A binder for this site has to cover a greasy, mostly helical surface while also accommodating the arginines beside it. Aromatic and aliphatic side chains favor being shielded from water, whereas charged groups need either water or a polar partner. The target is a polyhydroxyalkanoic acid system protein from Planctomycetia, possibly a single domain of it, and the binder is a 124-residue nanobody.

Target sequence: MAQLNMSIEHGQAWDVARANFESVIEKAREDYARWIHAVRWSEDRTSAALSGPSYEVVLDLDPTHVHARGRVPLAIKLLEPSVRRFIERTVKAQREGGA

Starting nanobody: DVQLVESGGGLVQPGGSLRLSCAASGFTFSINIYSWFRQAPGKEREFIGAIYTSDGDTYYAVSEKGRFTISRDNSKNTLYLQMNSLRPEDTAVYYCAASDLELVVPFESSYDYWGQGTLVTVSS

Computed backbone of the complex, before any changes:
């Protein structure tokens, strides 16, 4: 297991960022159900804990950034650039353009 | 259904180069990621790298250190693996694989479609 810790500027107004964050994570839960076994939301829905067989990652939204923190297999840590690409594209894209 | 067929394997001397091909056919509209794996005798399949169909971005296992390059010809639906500076430990069956996921991960369970493999032997 290895520690994942990244922060990505979203460049969006807060209300847009919150709507995109929620929408993207709910769609990811459907599209990646084989890998995302649970999603636990904070009460204000600005934080989501995603978990599966061998990982737990918390996504946390603030007014300027999306943060991803958690424990992941070493193989995933070594492909951190692909994880960063995924988050950047899904967080920054319009809803119809993202996964 | 998606079919993948690897070709280009063979015998090559240490230090040599080889380019493998993977022809994709069938219902490929949903495929977002193509990847290469290899399996050396007595070992599990090992992730080499992957390419996104949307923009051609590539990601590699750290162990390859720039010796291998993945590319794709969109017009031919063909994936390539260029292997340079080959060593005896690169001897393996090389597989291409495909996934409808949008995140590259190095696990074979993340790929739904596989070719049957092409053997590369690096030997003097």
């Amino acid at each position: 297991m290895a520690q994942l810790n990244m922060s990505i500027e979203h460049g969006q107004a807060w209300d847009v960022a919150r709507a995109n964050f929620e929408s993207v994570i709910e769609k990811a839960r459907e599209d990646y159900a084989r890998w995302i076994h649970a999603v636990r939301w904070s009460e204000d829905r600005t934080s989501a804990a995603l978990s599966g067989p061998s990982y737990e990652v918390v996504l946390d939204l603030d007014p300027t950034h999306v943060h991803a923190r958690g424990r992941v297999p070493l193989a995933i840590k070594l492909l951190e650039p692909s994880v960063r690409r995924f988050i950047e594209r899904t967080v920054k894209a319009q809803r119809e353009g993202g996964a | 259904d998606v079919q993948l067929v690897e070709s280009g394997g063979g015998l090559v001397q240490p230090g040599g180069s080889l380019r493998l091909s993977c022809a994709a056919s069938g219902f490929t509209f949903s495929i977002n990621i193509y990847s290469w794996f290899r399996q050396a005798p007595g070992k599990e399949r090992e992730f080499i790298g992957a390419i996104y169909t949307s923009d051609g971005d590539t990601y590699y296992a750290v162990s390859e250190k720039g010796r291998f390059t993945i590319s794709r010809d969109n017009s031919k639906n063909t994936l390539y693996l260029q292997m340079n500076s080959l060593r005896p430990e690169d001897t393996a069956v090389y597989y291409c694989a495909a996934s409808d996921l949008e995140l590259v991960v190095p696990f074979e369970s993340s790929y739904d479609y596989w070719g049957q493999g092409t053997l590369v032997t690096v030997s003097s």

Residues are numbered sequentially along each chain, with no antibody numbering scheme. All structures and outcomes here are computed, and none has been confirmed by experiment.

In the starting model, the binder's CDR3 loop lies against target residues including Y32, W35, I76, V83 and F86. Its CDR2 loop faces the target's R85 and R89, and its framework reaches the target's L78 and L79. Each variant is built on and compared with the baseline, the best design up to that point.

## Variant 1: L101V and D112Q

In CDR3, L101 rests against the target's Y32 and W35, while D112 forms a salt bridge with the target's R34. Shortening the leucine and neutralizing the aspartate gives a variant that scores below the baseline. It has no reliably modelled binding position. Reduced coverage of the aromatic rings is a plausible cause, but the two mutations cannot be separated.

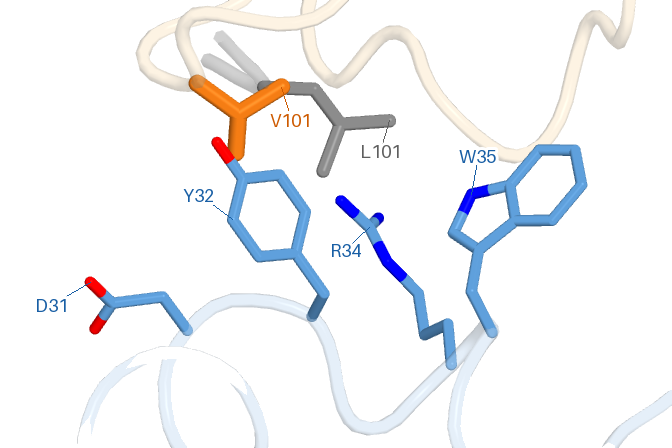
L101V beside target D31, Y32, R34 and W35, with the old side chain gray, the new one orange and target residues blue. Each close-up shows one of several predicted models, with close polar atoms joined by dashes; the text follows the consensus of the predictions, so the two can differ.

## Variant 2: E102D

The binder's E102 makes a backbone hydrogen bond to the target's Y32 and lies against its F86. Aspartate, which keeps the charge on a shorter side chain, is predicted to be harmful. The new contacts are uncertain, but the result suggests that reach matters here.

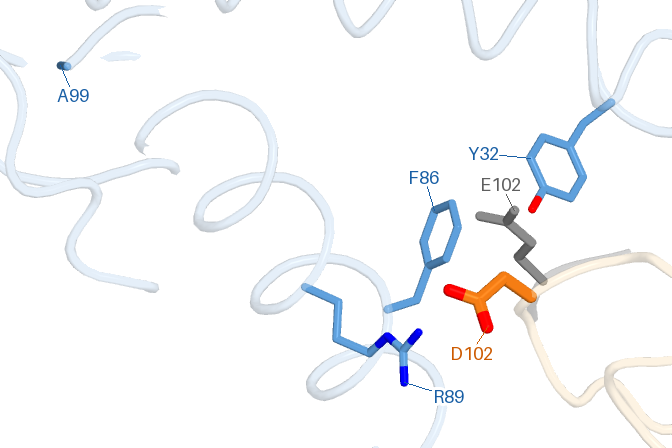
E102D with target Y32, F86, R89 and A99.

## Variant 3: E102A

Alanine removes both the charge and most of the side chain that meets the target's F86. The variant scores far below the baseline, and its placement is unclear. Alanine can still make backbone hydrogen bonds, so the loss probably reflects something the glutamate side chain provides.

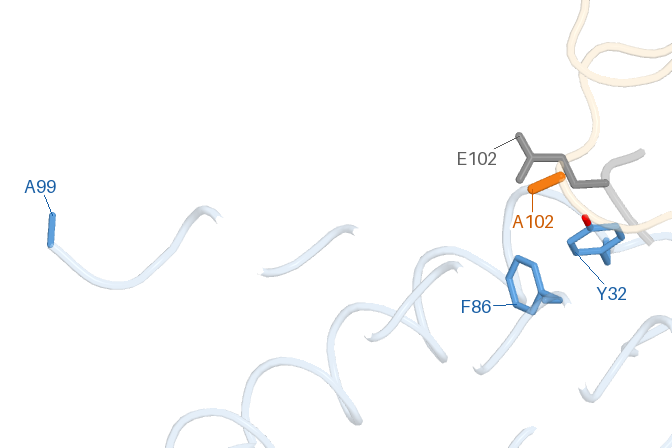
E102A with target Y32, F86 and A99.

## Variant 4: Y52A and Y59H

Both of these CDR2 tyrosines lean on the target's R85, and Y59 also covers the target's P81 and S82. Replacing them with alanine and histidine is predicted to be very harmful. No dependable complex emerges. Aromatic rings suit the flat end of an arginine, and losing ring surface may explain the drop, though neither mutation is tested alone.

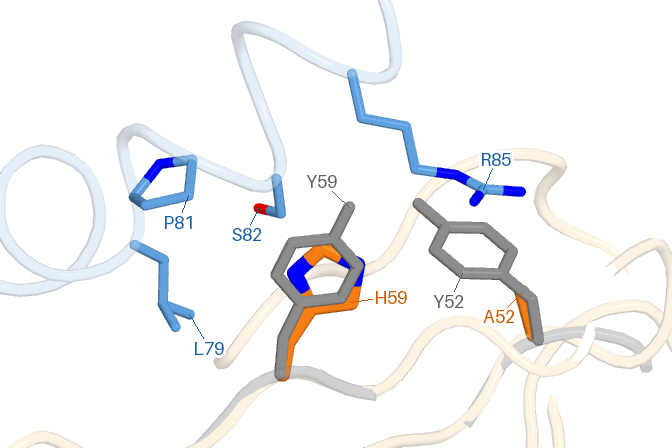
Y59H and Y52A, laid onto the baseline's pose, with target L79, P81, S82 and R85.

## Variant 5: L103I

In CDR3, L103 nestles against the target's V83 and F86. Isoleucine has the same size but branches closer to the backbone. It scores far below the baseline, leaving the binding geometry unresolved. Since both side chains are hydrophobic, shape is the likely issue.

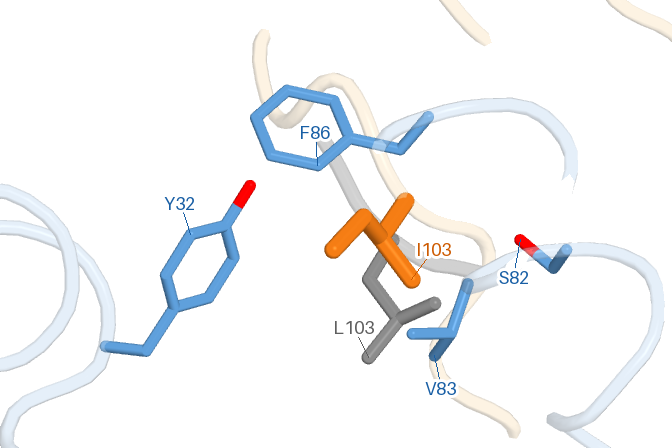
L103I among target Y32, S82, V83 and F86.

## Variant 6: Y52F and D112E

The binder's Y52, next to the target's R85, loses its hydroxyl, and the binder's D112, paired with the target's R34, grows by one carbon. Together these mutations are predicted to be strongly harmful. With no trustworthy structure, the contacts cannot show whether the missing hydroxyl, the longer acid or both are responsible.

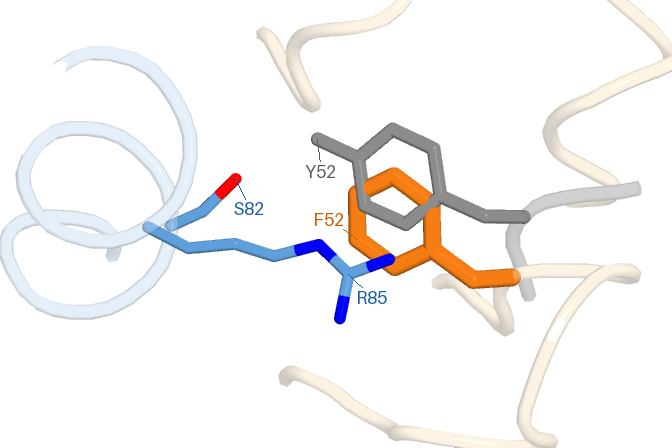
Y52F near target S82 and R85.

## Variant 7: Y52D and E102F

An acid replaces the CDR2 ring that touches the target's R85, and a ring replaces the CDR3 acid that touches the target's Y32 and F86. The pair scores far below the baseline and cannot be placed with confidence. Aspartate can pair with arginine, and phenylalanine can stack with aromatics, but the geometry at one or both positions may not allow it.

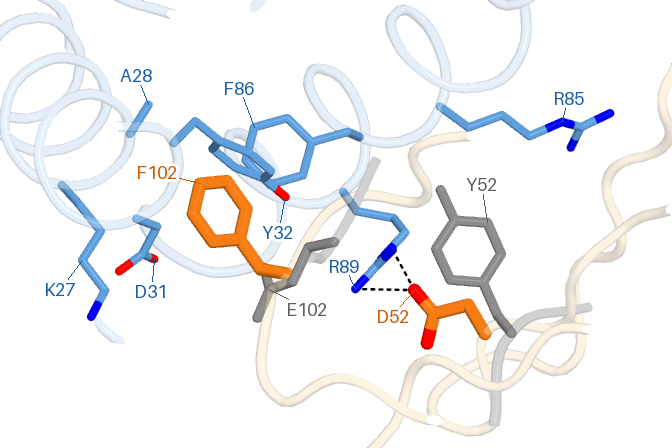
E102F and Y52D with target K27, A28, D31, Y32, R85, F86 and R89.

## Variant 8: L103G

Glycine removes the binder side chain that meets the target's V83 and F86. The predicted harm is large, and no clear binding mode remains. The mutation probably leaves hydrophobic surface uncovered and may also make CDR3 more flexible.

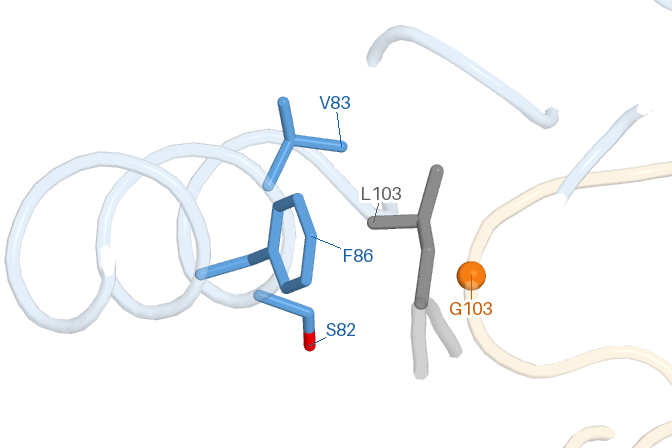
L103G with target S82, V83 and F86.

## Variant 9: L101F and V104Q

The binder's L101, against the target's Y32 and W35, becomes aromatic. The binder's V104, which has a backbone hydrogen bond to the target's S82, becomes longer and polar. This variant scores far below the baseline, with an uncertain interface. Crowding by the ring or a change in loop shape could each contribute.

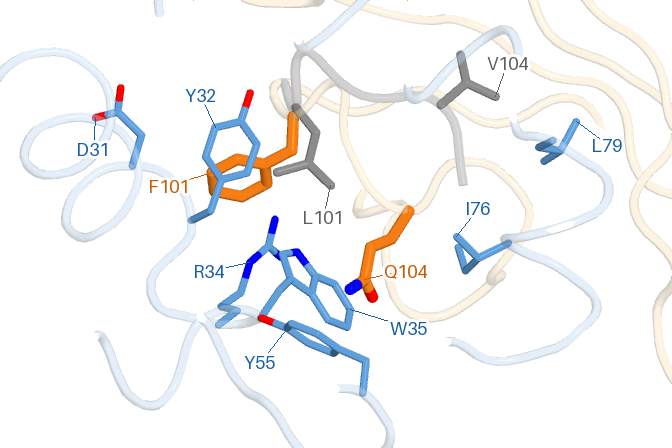
V104Q and L101F, superimposed on the baseline's pose, with target D31, Y32, R34, W35, Y55, I76 and L79.

## Variant 10: V104A

Here the binder's V104, linked through a backbone hydrogen bond to the target's S82, is trimmed on its own. Alanine is predicted to be very harmful and yields no firm placement. A backbone contact does not explain this sensitivity, although the branched valine may help hold CDR3 in shape.

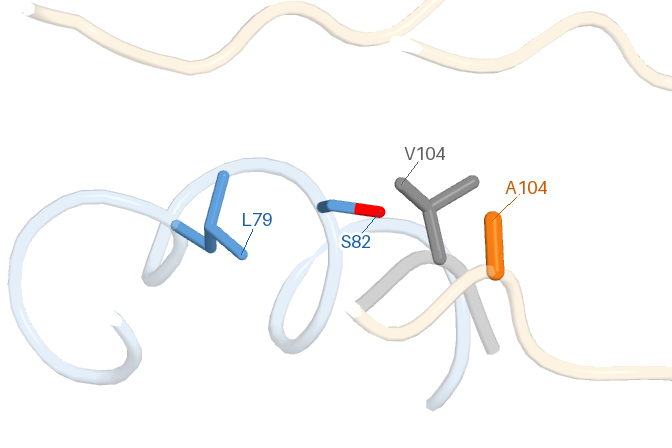
V104A near target L79 and S82.

## Variant 11: Y34M and E102A

The binder's Y34, in CDR1, has no consistent contact with the target. Its mutation to methionine is combined with E102A, beside the target's Y32 and F86. The combination scores far below the baseline, and its contacts are unresolved. E102A alone already causes a large drop, so little can be inferred about the methionine.

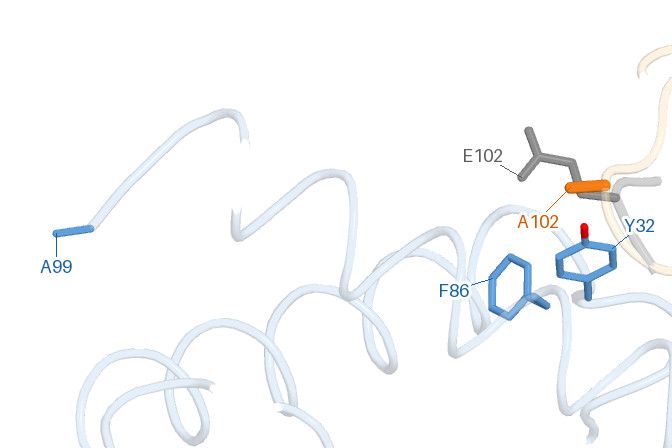
E102A alongside target Y32, F86 and A99.

## Variant 12: V105L

In CDR3, V105 touches the target's I76. Leucine adds a carbon and moves the branch outward. This variant scores far above the starting design and becomes the baseline.

The new L105 reaches the target's W35. Nearby, the binder's L103 gains both packing and a backbone hydrogen bond with the target's Y32, and the binder's F107 now meets W35 as well. The longer side chain appears to seat the surrounding loop more closely against the target's aromatic rings, which illustrates how a mutation can act through its neighbors.

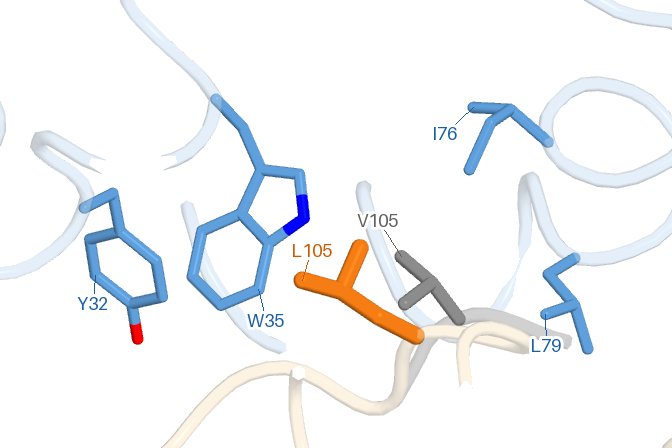
V105L with target Y32, W35, I76 and L79.

## Variant 13: L103F

With V105L in place, the binder's L103 contacts the target's Y32, V83 and F86 and has a backbone hydrogen bond to Y32. Phenylalanine at this position is predicted to be highly harmful. The complex is no longer well defined, perhaps because a rigid ring is too bulky for the space.

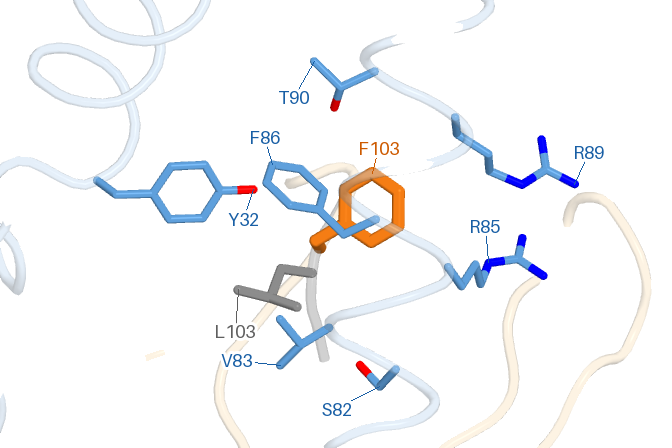
L103F, laid onto the baseline's pose, with target Y32, S82, V83, R85, F86, R89 and T90.

## Variant 14: D100R and S110A

Two CDR3 residues change: D100, which has no persistent target contact, reverses its charge, and S110, against the target's W35, loses its hydroxyl. The pair is predicted to be helpful, and both mutations join V105L in the baseline.

A110 still lies against the target's W35, and R100 finds no steady partner on the target. The salt bridge between the binder's D112 and the target's R34 disappears, so it seems dispensable in this setting. Alanine may suit the tryptophan ring better, or arginine may alter the loop, but the contacts do not settle which mutation helps.

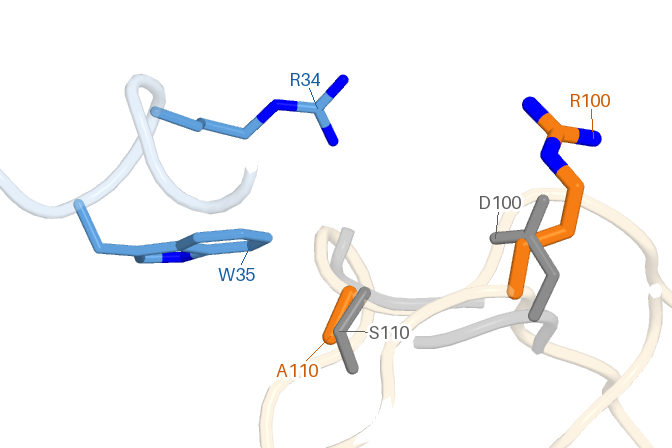
S110A and D100R with target R34 and W35.

## Variant 15: S54W and E102I

In the baseline, S54 of CDR2 hydrogen bonds to the target's R85, while the binder's E102 keeps its contacts with the target's Y32 and F86. Making both hydrophobic gives a variant that scores far below the baseline, without a reliable binding position. Tryptophan may deprive R85 of a polar partner, and isoleucine may be another poor substitute for glutamate.

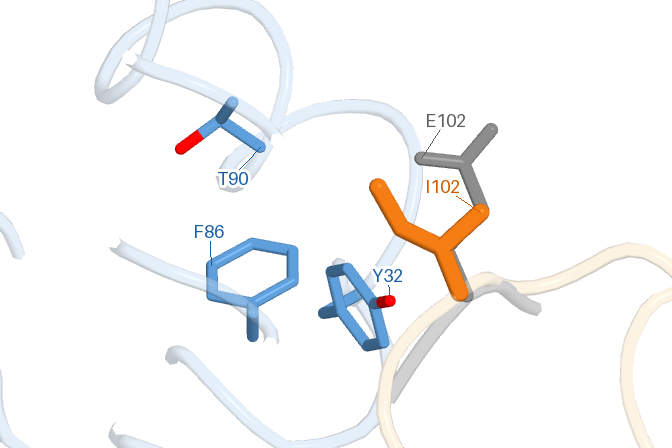
E102I with target Y32, F86 and T90.

## Variant 16: L103A

Alanine leaves only a methyl group where the binder's leucine meets the target's Y32, V83 and F86. The mutation is predicted to be very harmful, and the resulting interface is uncertain. Smaller, larger and differently branched residues have all fared poorly here, which points to a close fit around leucine.

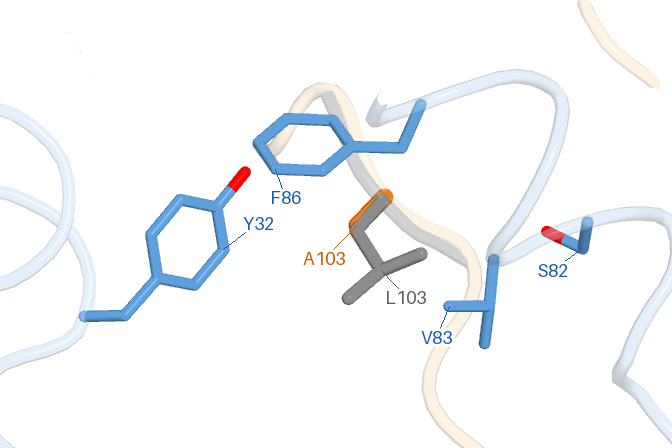
L103A among target Y32, S82, V83 and F86.

## Variant 17: Y52E and L103Y

Glutamate replaces the binder's ring beside the target's R85, and tyrosine replaces its leucine among the target's Y32, V83 and F86. The result scores far below the baseline, with no convincing arrangement of the two proteins. Lost packing in CDR2 and crowding in CDR3 are both plausible, and their shares are unknown.

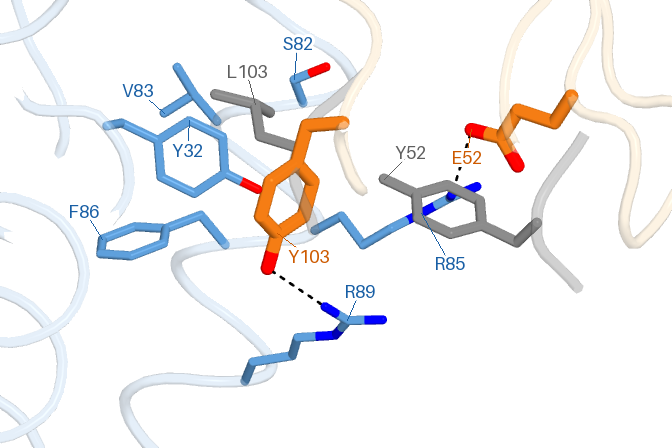
L103Y and Y52E with target Y32, S82, V83, R85, F86 and R89.

## Variant 18: Y52F and D57Y

Both CDR2 positions engage the target's R85, Y52 through packing and D57 through a salt bridge. Removing the hydroxyl from one and exchanging the other for tyrosine is predicted to be strongly harmful, so the baseline stands.

F52 stays against R85, but Y57 only grazes it, and the binder's D55 loses its salt bridge to the target's R89. Weaker charge pairing is a likely cause. The missing hydroxyl may also matter, since both variants containing Y52F fare badly.

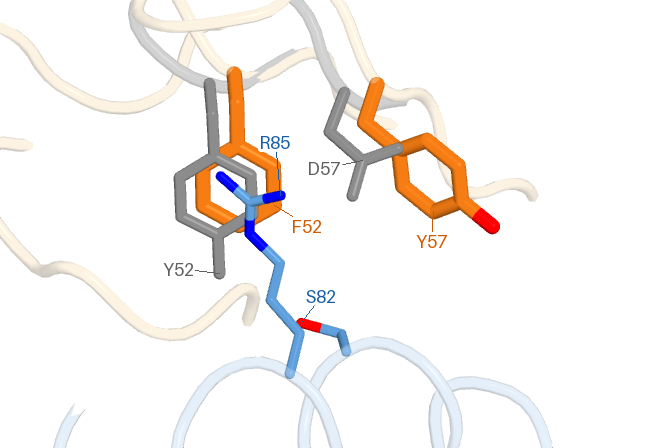
Y52F and D57Y near target S82 and R85.

## What this target favors

The best design overall carries D100R, V105L and S110A. It scores far above the start, and its interface is predicted with confidence.

Final nanobody: DVQLVESGGGLVQPGGSLRLSCAASGFTFSINIYSWFRQAPGKEREFIGAIYTSDGDTYYAVSEKGRFTISRDNSKNTLYLQMNSLRPEDTAVYYCAASRLELVLPFESAYDYWGQGTLVTVSS

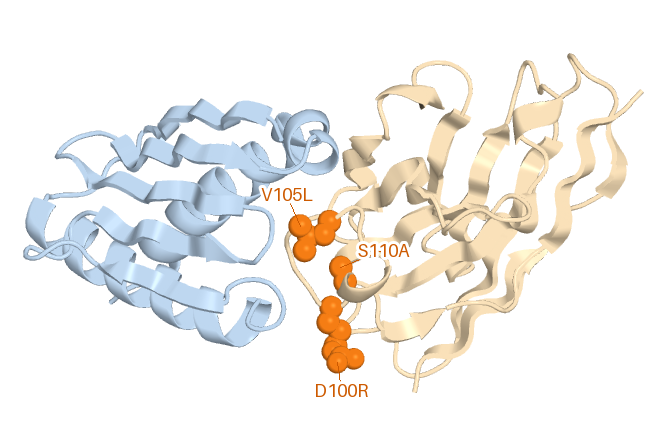
The whole final complex, with the target pale blue, the binder pale orange and side chains that differ from the start as orange spheres.

The predictions favor a CDR3 whose hydrophobic side chains closely match the target's surface. Leucine is preferred at binder position 103, against the target's Y32, V83 and F86, and at position 105, against its Y32 and W35. The binder's L101, F107 and A110 also surround W35, while its S109 hydrogen bonds to the target's R34 and W35. The binder's P106, F47 and V62 extend the nonpolar contact across the target's A75, I76, L78 and L79. Glutamate is favored at binder position 102, apparently in part for its length. Valine is favored at 104, although that position is tested only in the starting design.

Around the target's R85 and R89, the modelled interface combines the binder's acidic D55 and D57, a hydrogen bond from S54, and the rings of Y52 and Y59. The evidence for keeping these residues is less specific, because every CDR2 mutation comes paired with another change.

The predictions argue against resizing or rebranching the binder's L103, shortening E102 or V104, and stripping rings or charge from CDR2. Even a chemically conservative swap can carry a large predicted effect at this site, so side chain length and branching deserve as much attention as hydrophobicity and charge.